# Designing an antibody Fv against an immunity 53 family protein

The target is an immunity 53 family protein from Cytophagales, or possibly one domain of it: MNDQDTKNINILQWLQEWYQSQCNGDWEHQYGISINTLDNLGWDLKIDIYNTELEGLEIDYQVVEVNENDWYGFKADRYKYEAFGDPTKLETLIKKFKEIVESISISE

The starting Fv, with heavy (H:) and light (L:) chains each numbered sequentially: VH: EVKLVESGGDLVKPGGSLKLSCAASGFLFDILAMSWVRQTPDKRLEWVATISADGSDTYYPDSVKGRFTISRDNAKNTLYLQIDSLKSEDTAIYFCARILGIYAMDYWGQGTSVTVSS VL: DIVMTQSPATLSVTPGDRVSLSCRASQTVSDNLHWYQQKSHESPRLLIKFVTKLLSGIPSRFSGSGSGSDFTLSINSVEPEDVGVYYCQNRDDNGYTFGGGTKLEIK

All structures and outcomes here are computed predictions, and none has been tested by experiment.

## CDR-H3, CDR-L2 and CDR-H2

Is the mutant with H:Leu100Met and H:Ala104Phe a better binder than the starting Fv?

Prediction: Yes, it is better, and it becomes the parent sequence. In CDR-H3, H:Leu100 rests only on target Gly56, whereas methionine also reaches target Leu57 and Ile104 (unprefixed residues are always the target's). H:Phe104 grazes Glu55, where alanine made no lasting contact, and H:Tyr103 trades packing against Glu58 for Arg78. Flexible methionine plausibly suits this hydrophobic patch, though either substitution could be responsible.

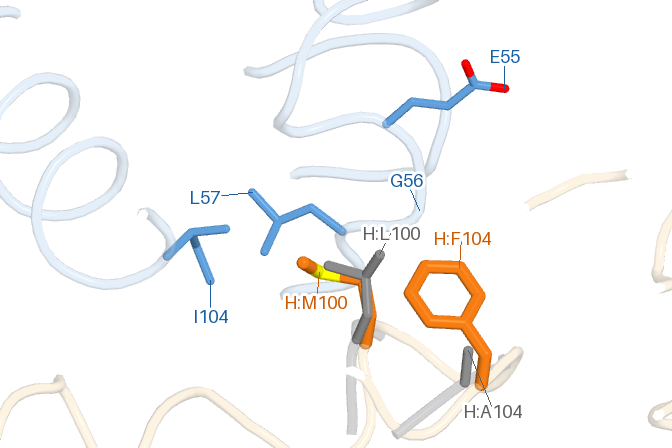
H:Leu100Met and H:Ala104Phe near Glu55, Gly56, Leu57 and Ile104, with old side chains gray, new ones orange and target residues blue. The close-ups each come from a single predicted structure, whose polar contacts are dashed; the description keeps to bonds found in a majority of the models.

Would you rate L:Ser56Lys as positive, negative or null for affinity?

Prediction: Positive, most likely, and the lysine joins the parent sequence. The CDR-L2 serine has no persistent partner, while lysine brushes Glu53. So light a contact explains little, but a positive charge may be welcome beside this acidic loop.

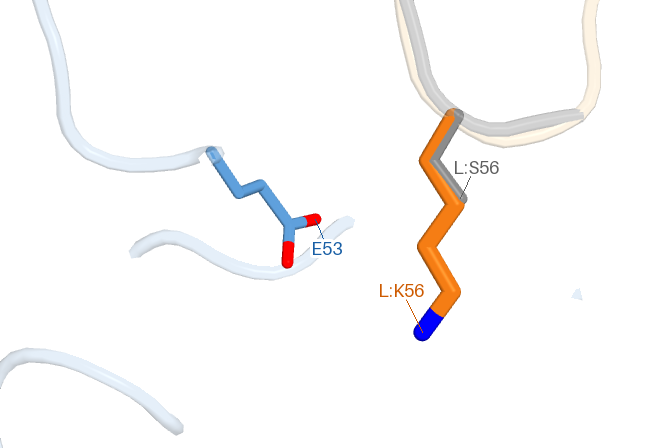
L:Ser56Lys beside target Glu53.

Do H:Arg98Ser and H:Phe104Leu strengthen the hold on the target?

Prediction: No, binding gets weaker. H:Arg98 hydrogen-bonds to the backbone of Ser103 and Ile104 at the end of a target helix, where exposed carbonyls generally suit a positive donor. Serine loses these bonds, and leucine loses the phenylalanine's contact, here with Gly56. Neighboring contacts with Ser103, Ile104 and Gly56 also go, although H:Ile31 gains Ile100. Both shorter side chains may contribute.

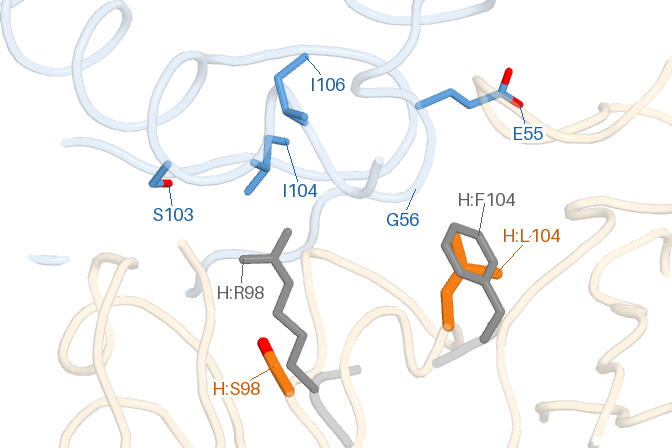
H:Arg98Ser and H:Phe104Leu with target Glu55, Gly56, Ser103, Ile104 and Ile106.

What would you expect H:Asp57Ser to do to binding strength, if anything?

Prediction: Probably nothing, so the parent sequence stands. Neither aspartate nor serine at this CDR-H2 position makes steady contact with the target, which probably explains why removing the charge matters so little.

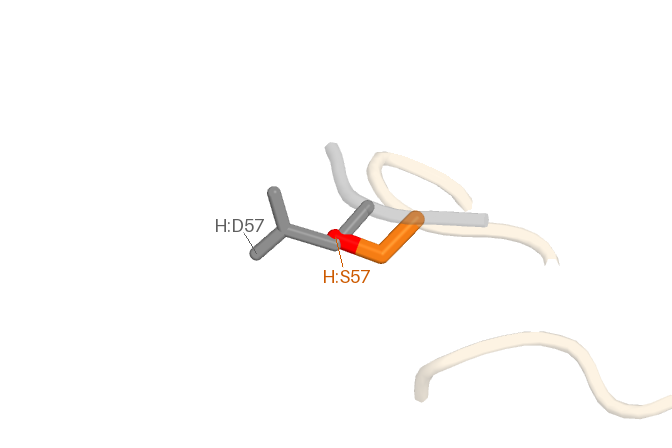
H:Asp57Ser, with no target residue close enough to draw.

## CDR-H1 and the residues around target Gly56

How would you describe the impact of H:Leu28Met with H:Gly101Trp on binding?

Prediction: Strongly negative, most likely. In the parent sequence, H:Leu28 lies against Glu99, Ile100 and Ser103 on the helix, and H:Gly101 forms a backbone-to-backbone hydrogen bond with Gly56. The mutant cannot be placed reliably on the target, so its contacts are unknown. Tryptophan may not fit where two backbones approach so closely, but its effect cannot be separated from the methionine's.

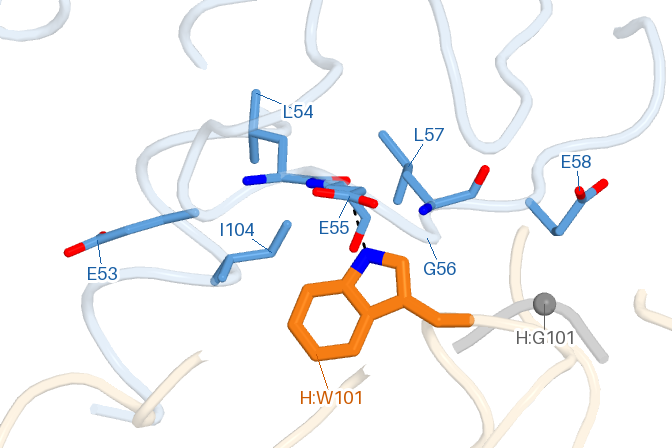
H:Gly101Trp beside the target's Glu53 to Glu58 stretch and Ile104.

Does the mutant with H:Gly26Phe and L:Lys53Arg bind better than the parent sequence?

Prediction: No, it is a far poorer binder. H:Gly26 skims Ser103, while phenylalanine finds no stable partner. L:Arg53 keeps the lysine's hydrogen bond to Asn51 and salt bridge to Glu55, losing both its packing against Glu55 and its proximity to the like-charged Arg78. These modest shifts hardly explain so large a drop; CDR-H1 may depend on glycine's backbone freedom.

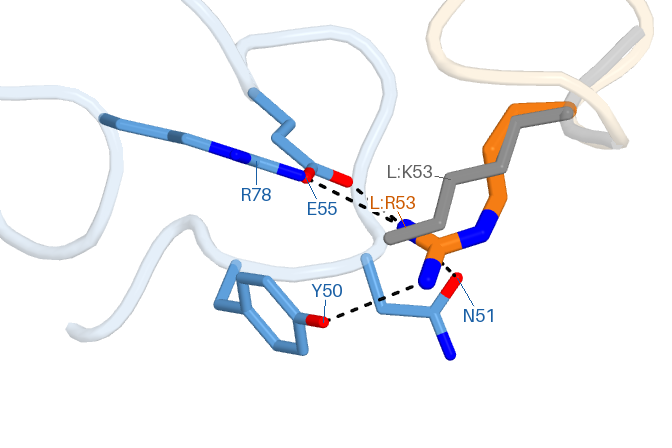
L:Lys53Arg among target Tyr50, Asn51, Glu55 and Arg78.

Are H:Leu28Thr and L:Lys56Ser together positive, negative or null for affinity?

Prediction: Very negative, most likely. Threonine keeps the backbone hydrogen bond to Ser103 and adds a hydrogen bond to Glu99, but gives up leucine's packing against all three helix residues. Restoring L:Ser56 removes the touch on Glu53 and undoes an earlier predicted gain. Lost nonpolar contact at H:28 may add to that cost.

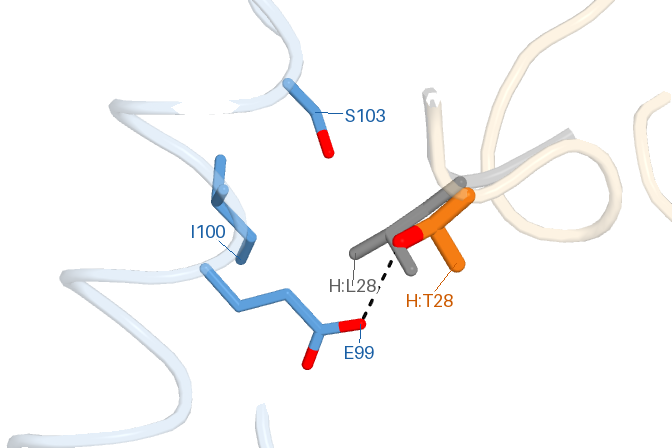
H:Leu28Thr facing target Glu99, Ile100 and Ser103.

Does L:Phe50Tyr tighten the antibody's grip?

Prediction: No, binding gets much weaker. Both rings sit against Glu55, Gly56 and Arg78, but in the mutant H:Tyr103 loses its packing against Arg78. The added hydroxyl gains no hydrogen bond to the target and may crowd this junction of CDR-L2 and CDR-H3. The contacts only partly account for the size of the effect.

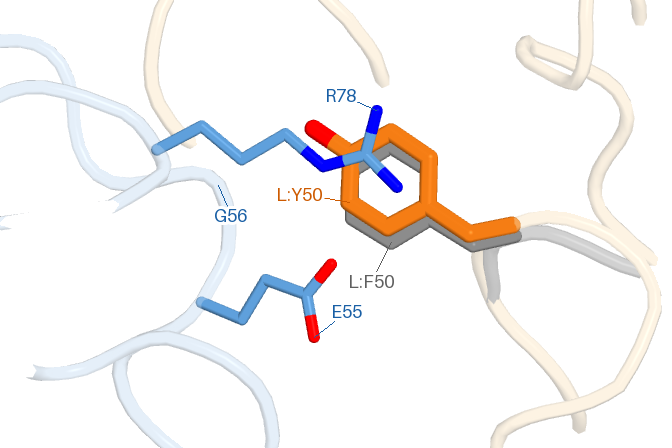
L:Phe50Tyr with target Glu55, Gly56 and Arg78.

What effect, if any, would you expect from H:Leu28Gln with H:Ile31Val?

Prediction: They probably weaken binding greatly. Glutamine stays on Ser103 but leaves Glu99 and Ile100. H:Ile31 reaches Ile59 and Phe74 in the parent sequence, whereas the shorter valine only grazes Ser103. H:Phe27 and H:Arg98 also lose contacts with Ser103, and H:Tyr107 with Ile106. Together, the substitutions appear to strip away hydrophobic support for CDR-H1.

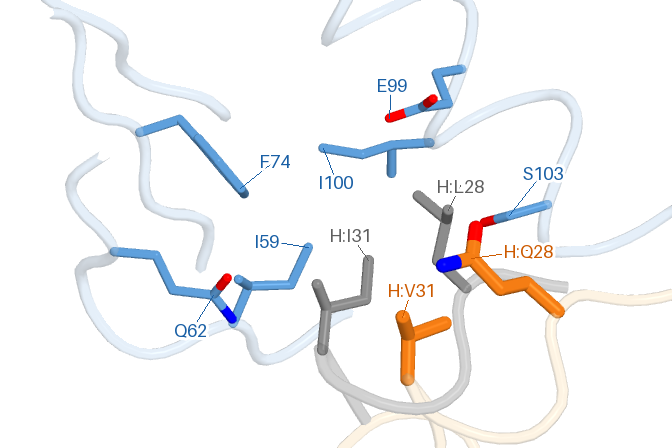
H:Leu28Gln and H:Ile31Val with target Ile59, Gln62, Phe74, Glu99, Ile100 and Ser103.

What is the impact of H:Gly26Asn with H:Met100Tyr on binding?

Prediction: Heavily negative, most likely. Asparagine skims Ser103 just as glycine does. Tyrosine keeps methionine's partners and adds Leu54, including a hydrogen bond to its backbone, while H:Ile102 gains Glu58. However, H:Gly101 loses its bond to Gly56, H:Arg98 its bond to Ile104, and H:Leu32 its packing on Ile104. The rigid ring may displace its neighbors, though losing H:Gly26 could also matter.

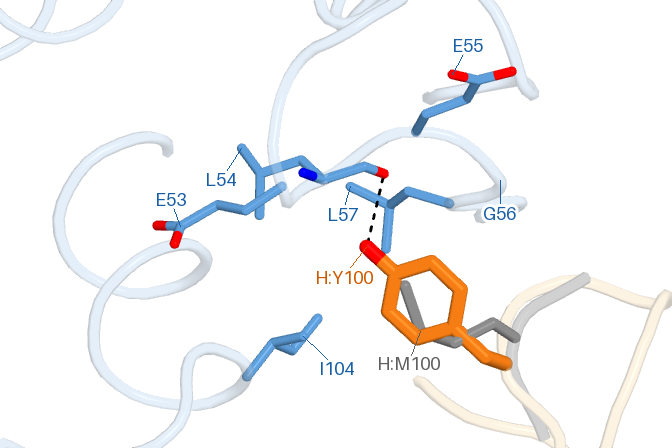
H:Met100Tyr beside the target's Glu53 to Leu57 stretch and Ile104.

## Around target Arg78 and Glu58

Is the L:Asp31Gly mutant a better binder than the parent sequence?

Prediction: No, it is a poorer one. This CDR-L1 aspartate forms a salt bridge with Arg78, and glycine makes no lasting contact. As the only substitution, it suggests that pairing a negative charge with Arg78 is useful.

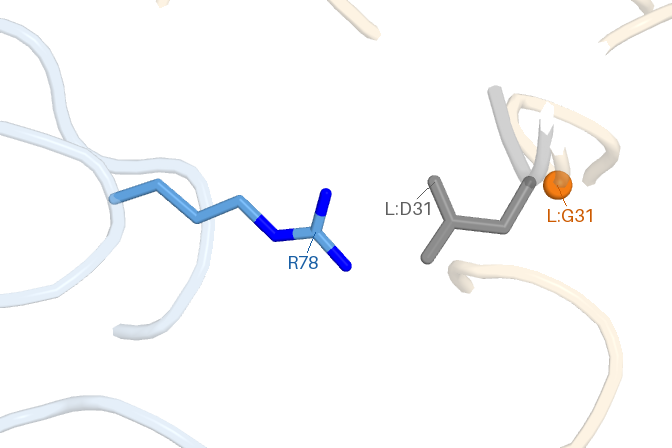
L:Asp31Gly opposite target Arg78.

How would you rate H:Ile99Asn with H:Ile102Thr for affinity: positive, negative or null?

Prediction: Positive, most likely, and both enter the parent sequence. Neither CDR-H3 isoleucine holds a steady target contact, and nor does H:Asn99. H:Thr102, however, hydrogen-bonds to Glu58 through both backbone and side chain, and H:Met100 now reaches Leu54. A small hydroxyl donor suits a carboxylate, although the asparagine might also help by shaping the loop.

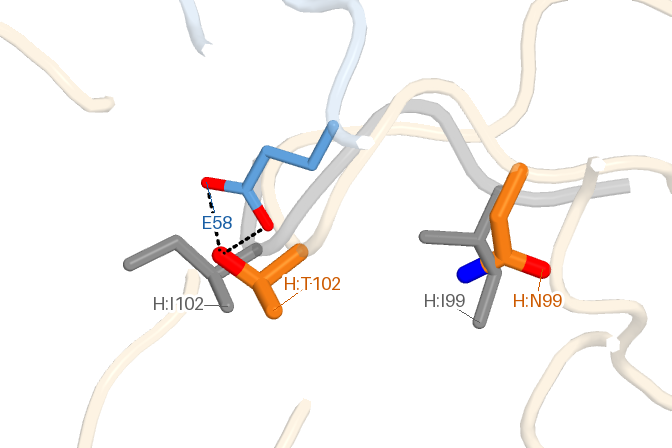
H:Ile102Thr and H:Ile99Asn with target Glu58.

Do H:Phe27Leu and H:Thr102Arg strengthen binding?

Prediction: No, binding gets weaker. Arginine keeps the backbone bond to Glu58, lies against it and replaces threonine's side-chain hydrogen bond with a salt bridge. Leucine contacts Glu99 instead of phenylalanine's partner, Ser103. H:Ile31 gains Gln62 and Phe74, and H:Arg98 a bond to Ser103, but H:Leu28 loses its Ser103 bond, while H:Leu32 and H:Arg98 lose contacts with Ile104. This shift along the helix may outweigh the new charge pair.

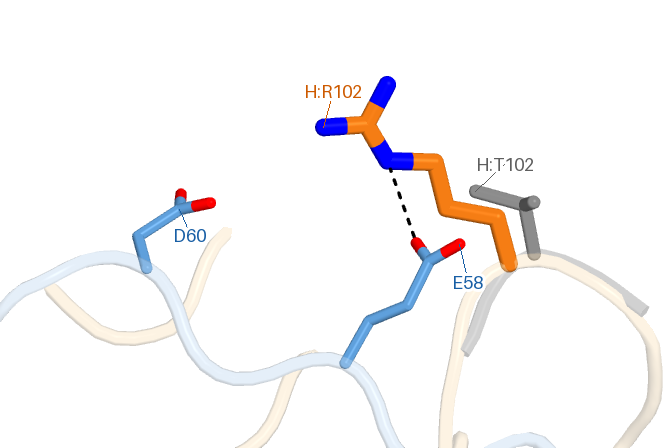
H:Thr102Arg near target Glu58 and Asp60.

What would you expect H:Phe104Tyr and L:Asp31Thr to do to binding strength?

Prediction: Probably weaken it. Tyrosine turns a glancing contact with Glu55 into a hydrogen bond to its backbone, while threonine replaces the Arg78 salt bridge with a neutral hydrogen bond. The result fits the preference for charge suggested by L:Asp31Gly, and leaves the tyrosine's own effect open.

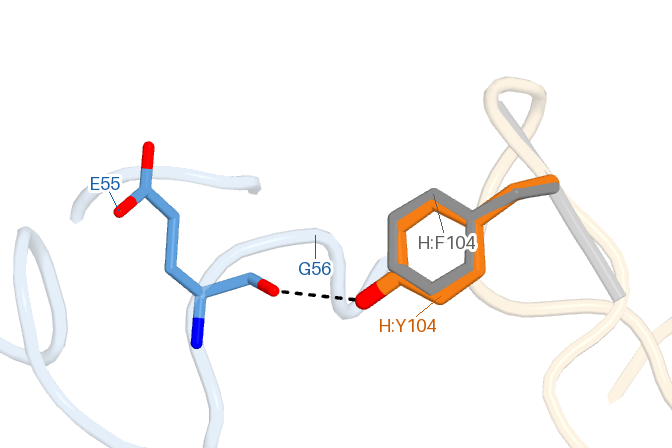
H:Phe104Tyr with target Glu55 and Gly56.

## The target helix and the Thr52 to Gly56 loop

How would you describe the effect of H:Gly26Arg with H:Phe27Gln on binding?

Prediction: Negative, most likely. Arginine loses glycine's light touch on Ser103, and glutamine only grazes that serine where phenylalanine lay against it. H:Leu28 trades Glu99 and its Ser103 bond for Ile104, which H:Leu32 releases. New contacts from H:Ile31 to Gln62 and from H:Met100 to the Glu58 backbone apparently do not compensate for a reseated CDR-H1.

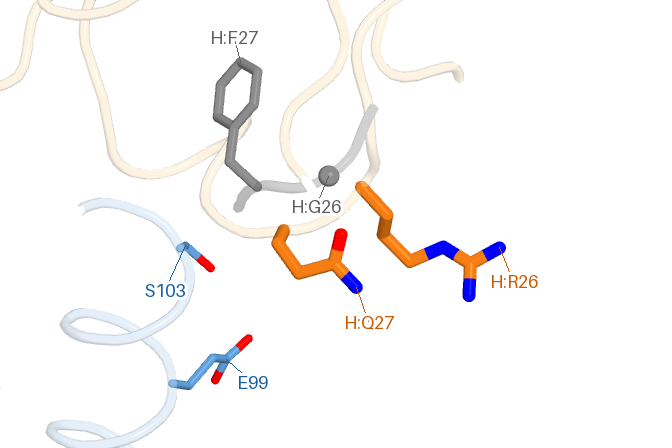
H:Phe27Gln and H:Gly26Arg beside target Glu99 and Ser103.

Do L:Lys49Arg and L:Phe50Tyr make a better binder than the parent sequence?

Prediction: No, a poorer one. The framework residue L:Lys49 hydrogen-bonds to the backbone of both Glu53 and Glu55, whereas the longer arginine bonds to the Thr52 backbone instead. Tyrosine again keeps phenylalanine's partners. Since L:Phe50Tyr was unfavorable alone in an earlier parent sequence, the arginine cannot be assigned the blame.

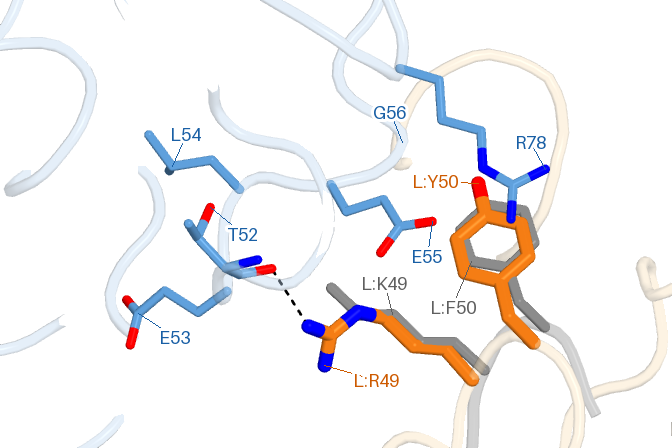
L:Phe50Tyr and L:Lys49Arg with the target's Thr52 to Gly56 loop and Arg78.

Is H:Phe104Trp with L:Asp31Gly positive, negative or null for affinity?

Prediction: Strongly negative, most likely. Glycine again removes the Arg78 salt bridge. Tryptophan settles on Gly56, where phenylalanine here only brushes Glu55, and H:Met100, H:Gly101 and H:Tyr103 all lose their Gly56 contacts. H:Tyr103 gains a hydrogen bond to Arg78, and H:Ile31 reaches Phe74. The drop exceeds that of L:Asp31Gly alone, albeit in a different parent sequence, suggesting that tryptophan crowds out its neighbors.

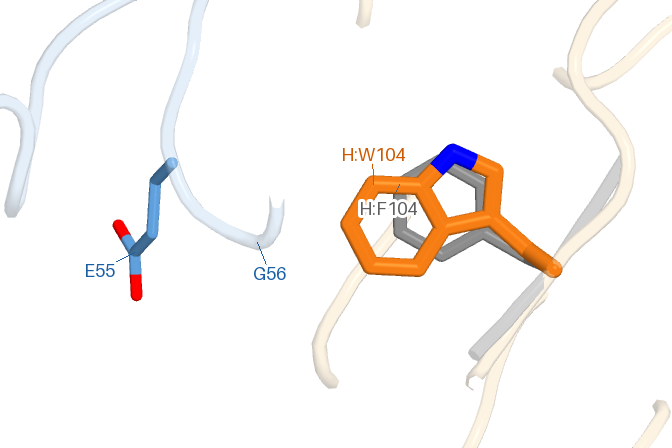
H:Phe104Trp beside target Glu55 and Gly56.

Do H:Leu32Tyr and L:Lys49Arg improve the hold on the target?

Prediction: No, binding gets weaker. Tyrosine keeps leucine's contact with Ile104 and adds hydrogen bonds to Ser103 and to the backbone of Ser103 and Ile104. H:Arg98 stops packing against Ile104, and H:Glu1 reaches Ser107. L:Arg49 again exchanges Glu53 and Glu55 for Thr52. That exchange, or competition between tyrosine and H:Arg98 for the helix end, could explain the loss.

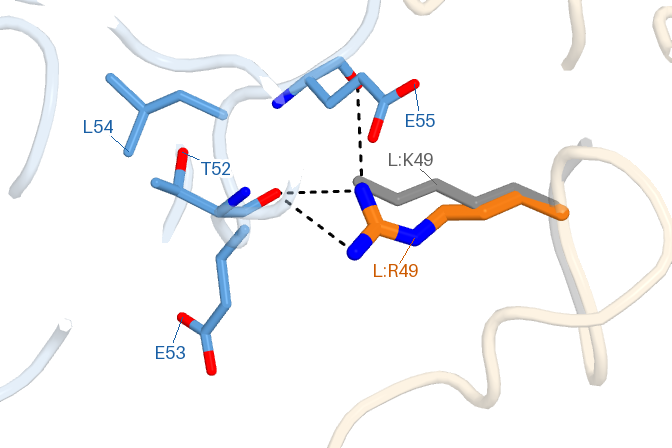
L:Lys49Arg along target Thr52, Glu53, Leu54 and Glu55.

## The whole interface

The best design carries H:Ile99Asn, H:Leu100Met, H:Ile102Thr, H:Ala104Phe and L:Ser56Lys. It is predicted to bind far better than the starting Fv, with a confidently modelled interface.

Its sequence is: VH: EVKLVESGGDLVKPGGSLKLSCAASGFLFDILAMSWVRQTPDKRLEWVATISADGSDTYYPDSVKGRFTISRDNAKNTLYLQIDSLKSEDTAIYFCARNMGTYFMDYWGQGTSVTVSS VL: DIVMTQSPATLSVTPGDRVSLSCRASQTVSDNLHWYQQKSHESPRLLIKFVTKLLKGIPSRFSGSGSGSDFTLSINSVEPEDVGVYYCQNRDDNGYTFGGGTKLEIK

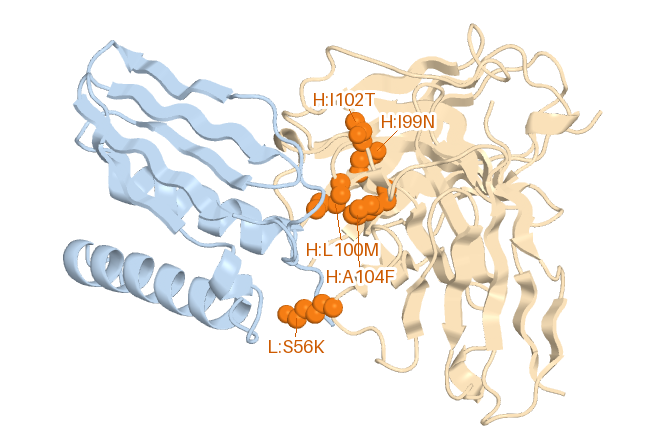
The final complex, with the target pale blue, the binder pale orange and side chains that differ from the start as orange spheres.

## What this target wants from a binder

Along the target helix, the predictions favor hydrophobic side chains: H:Phe27 on Ser103, H:Leu28 across Glu99, Ile100 and Ser103, and H:Leu32 on Ile104, with H:Ile31 on nearby Ile59. H:Arg98 supplies hydrogen bonds to the backbone at the helix end. Every mutant replacing H:Gly26 or H:Leu28 fares worse, although each also carries another substitution.

Around Gly56, they favor a close fit, with flexible H:Met100 bridging loop and helix, H:Gly101 bonding backbone to backbone, and phenylalanine at H:104 and L:50. H:Thr102 and H:Tyr103 offer hydroxyls to Glu58. On the light chain, they favor lysines at L:49, L:53 and L:56 facing the acidic loop, and aspartate at L:31 opposite Arg78.

The clearest substitutions to avoid, each predicted to weaken binding on its own, are L:Phe50Tyr and L:Asp31Gly. The paired substitutions also argue against bulkier rings at H:100, H:101 and H:104, and against polar replacements for the CDR-H1 hydrophobic residues. In these predictions, a new hydrogen bond or salt bridge seldom pays when neighboring contacts are lost with it.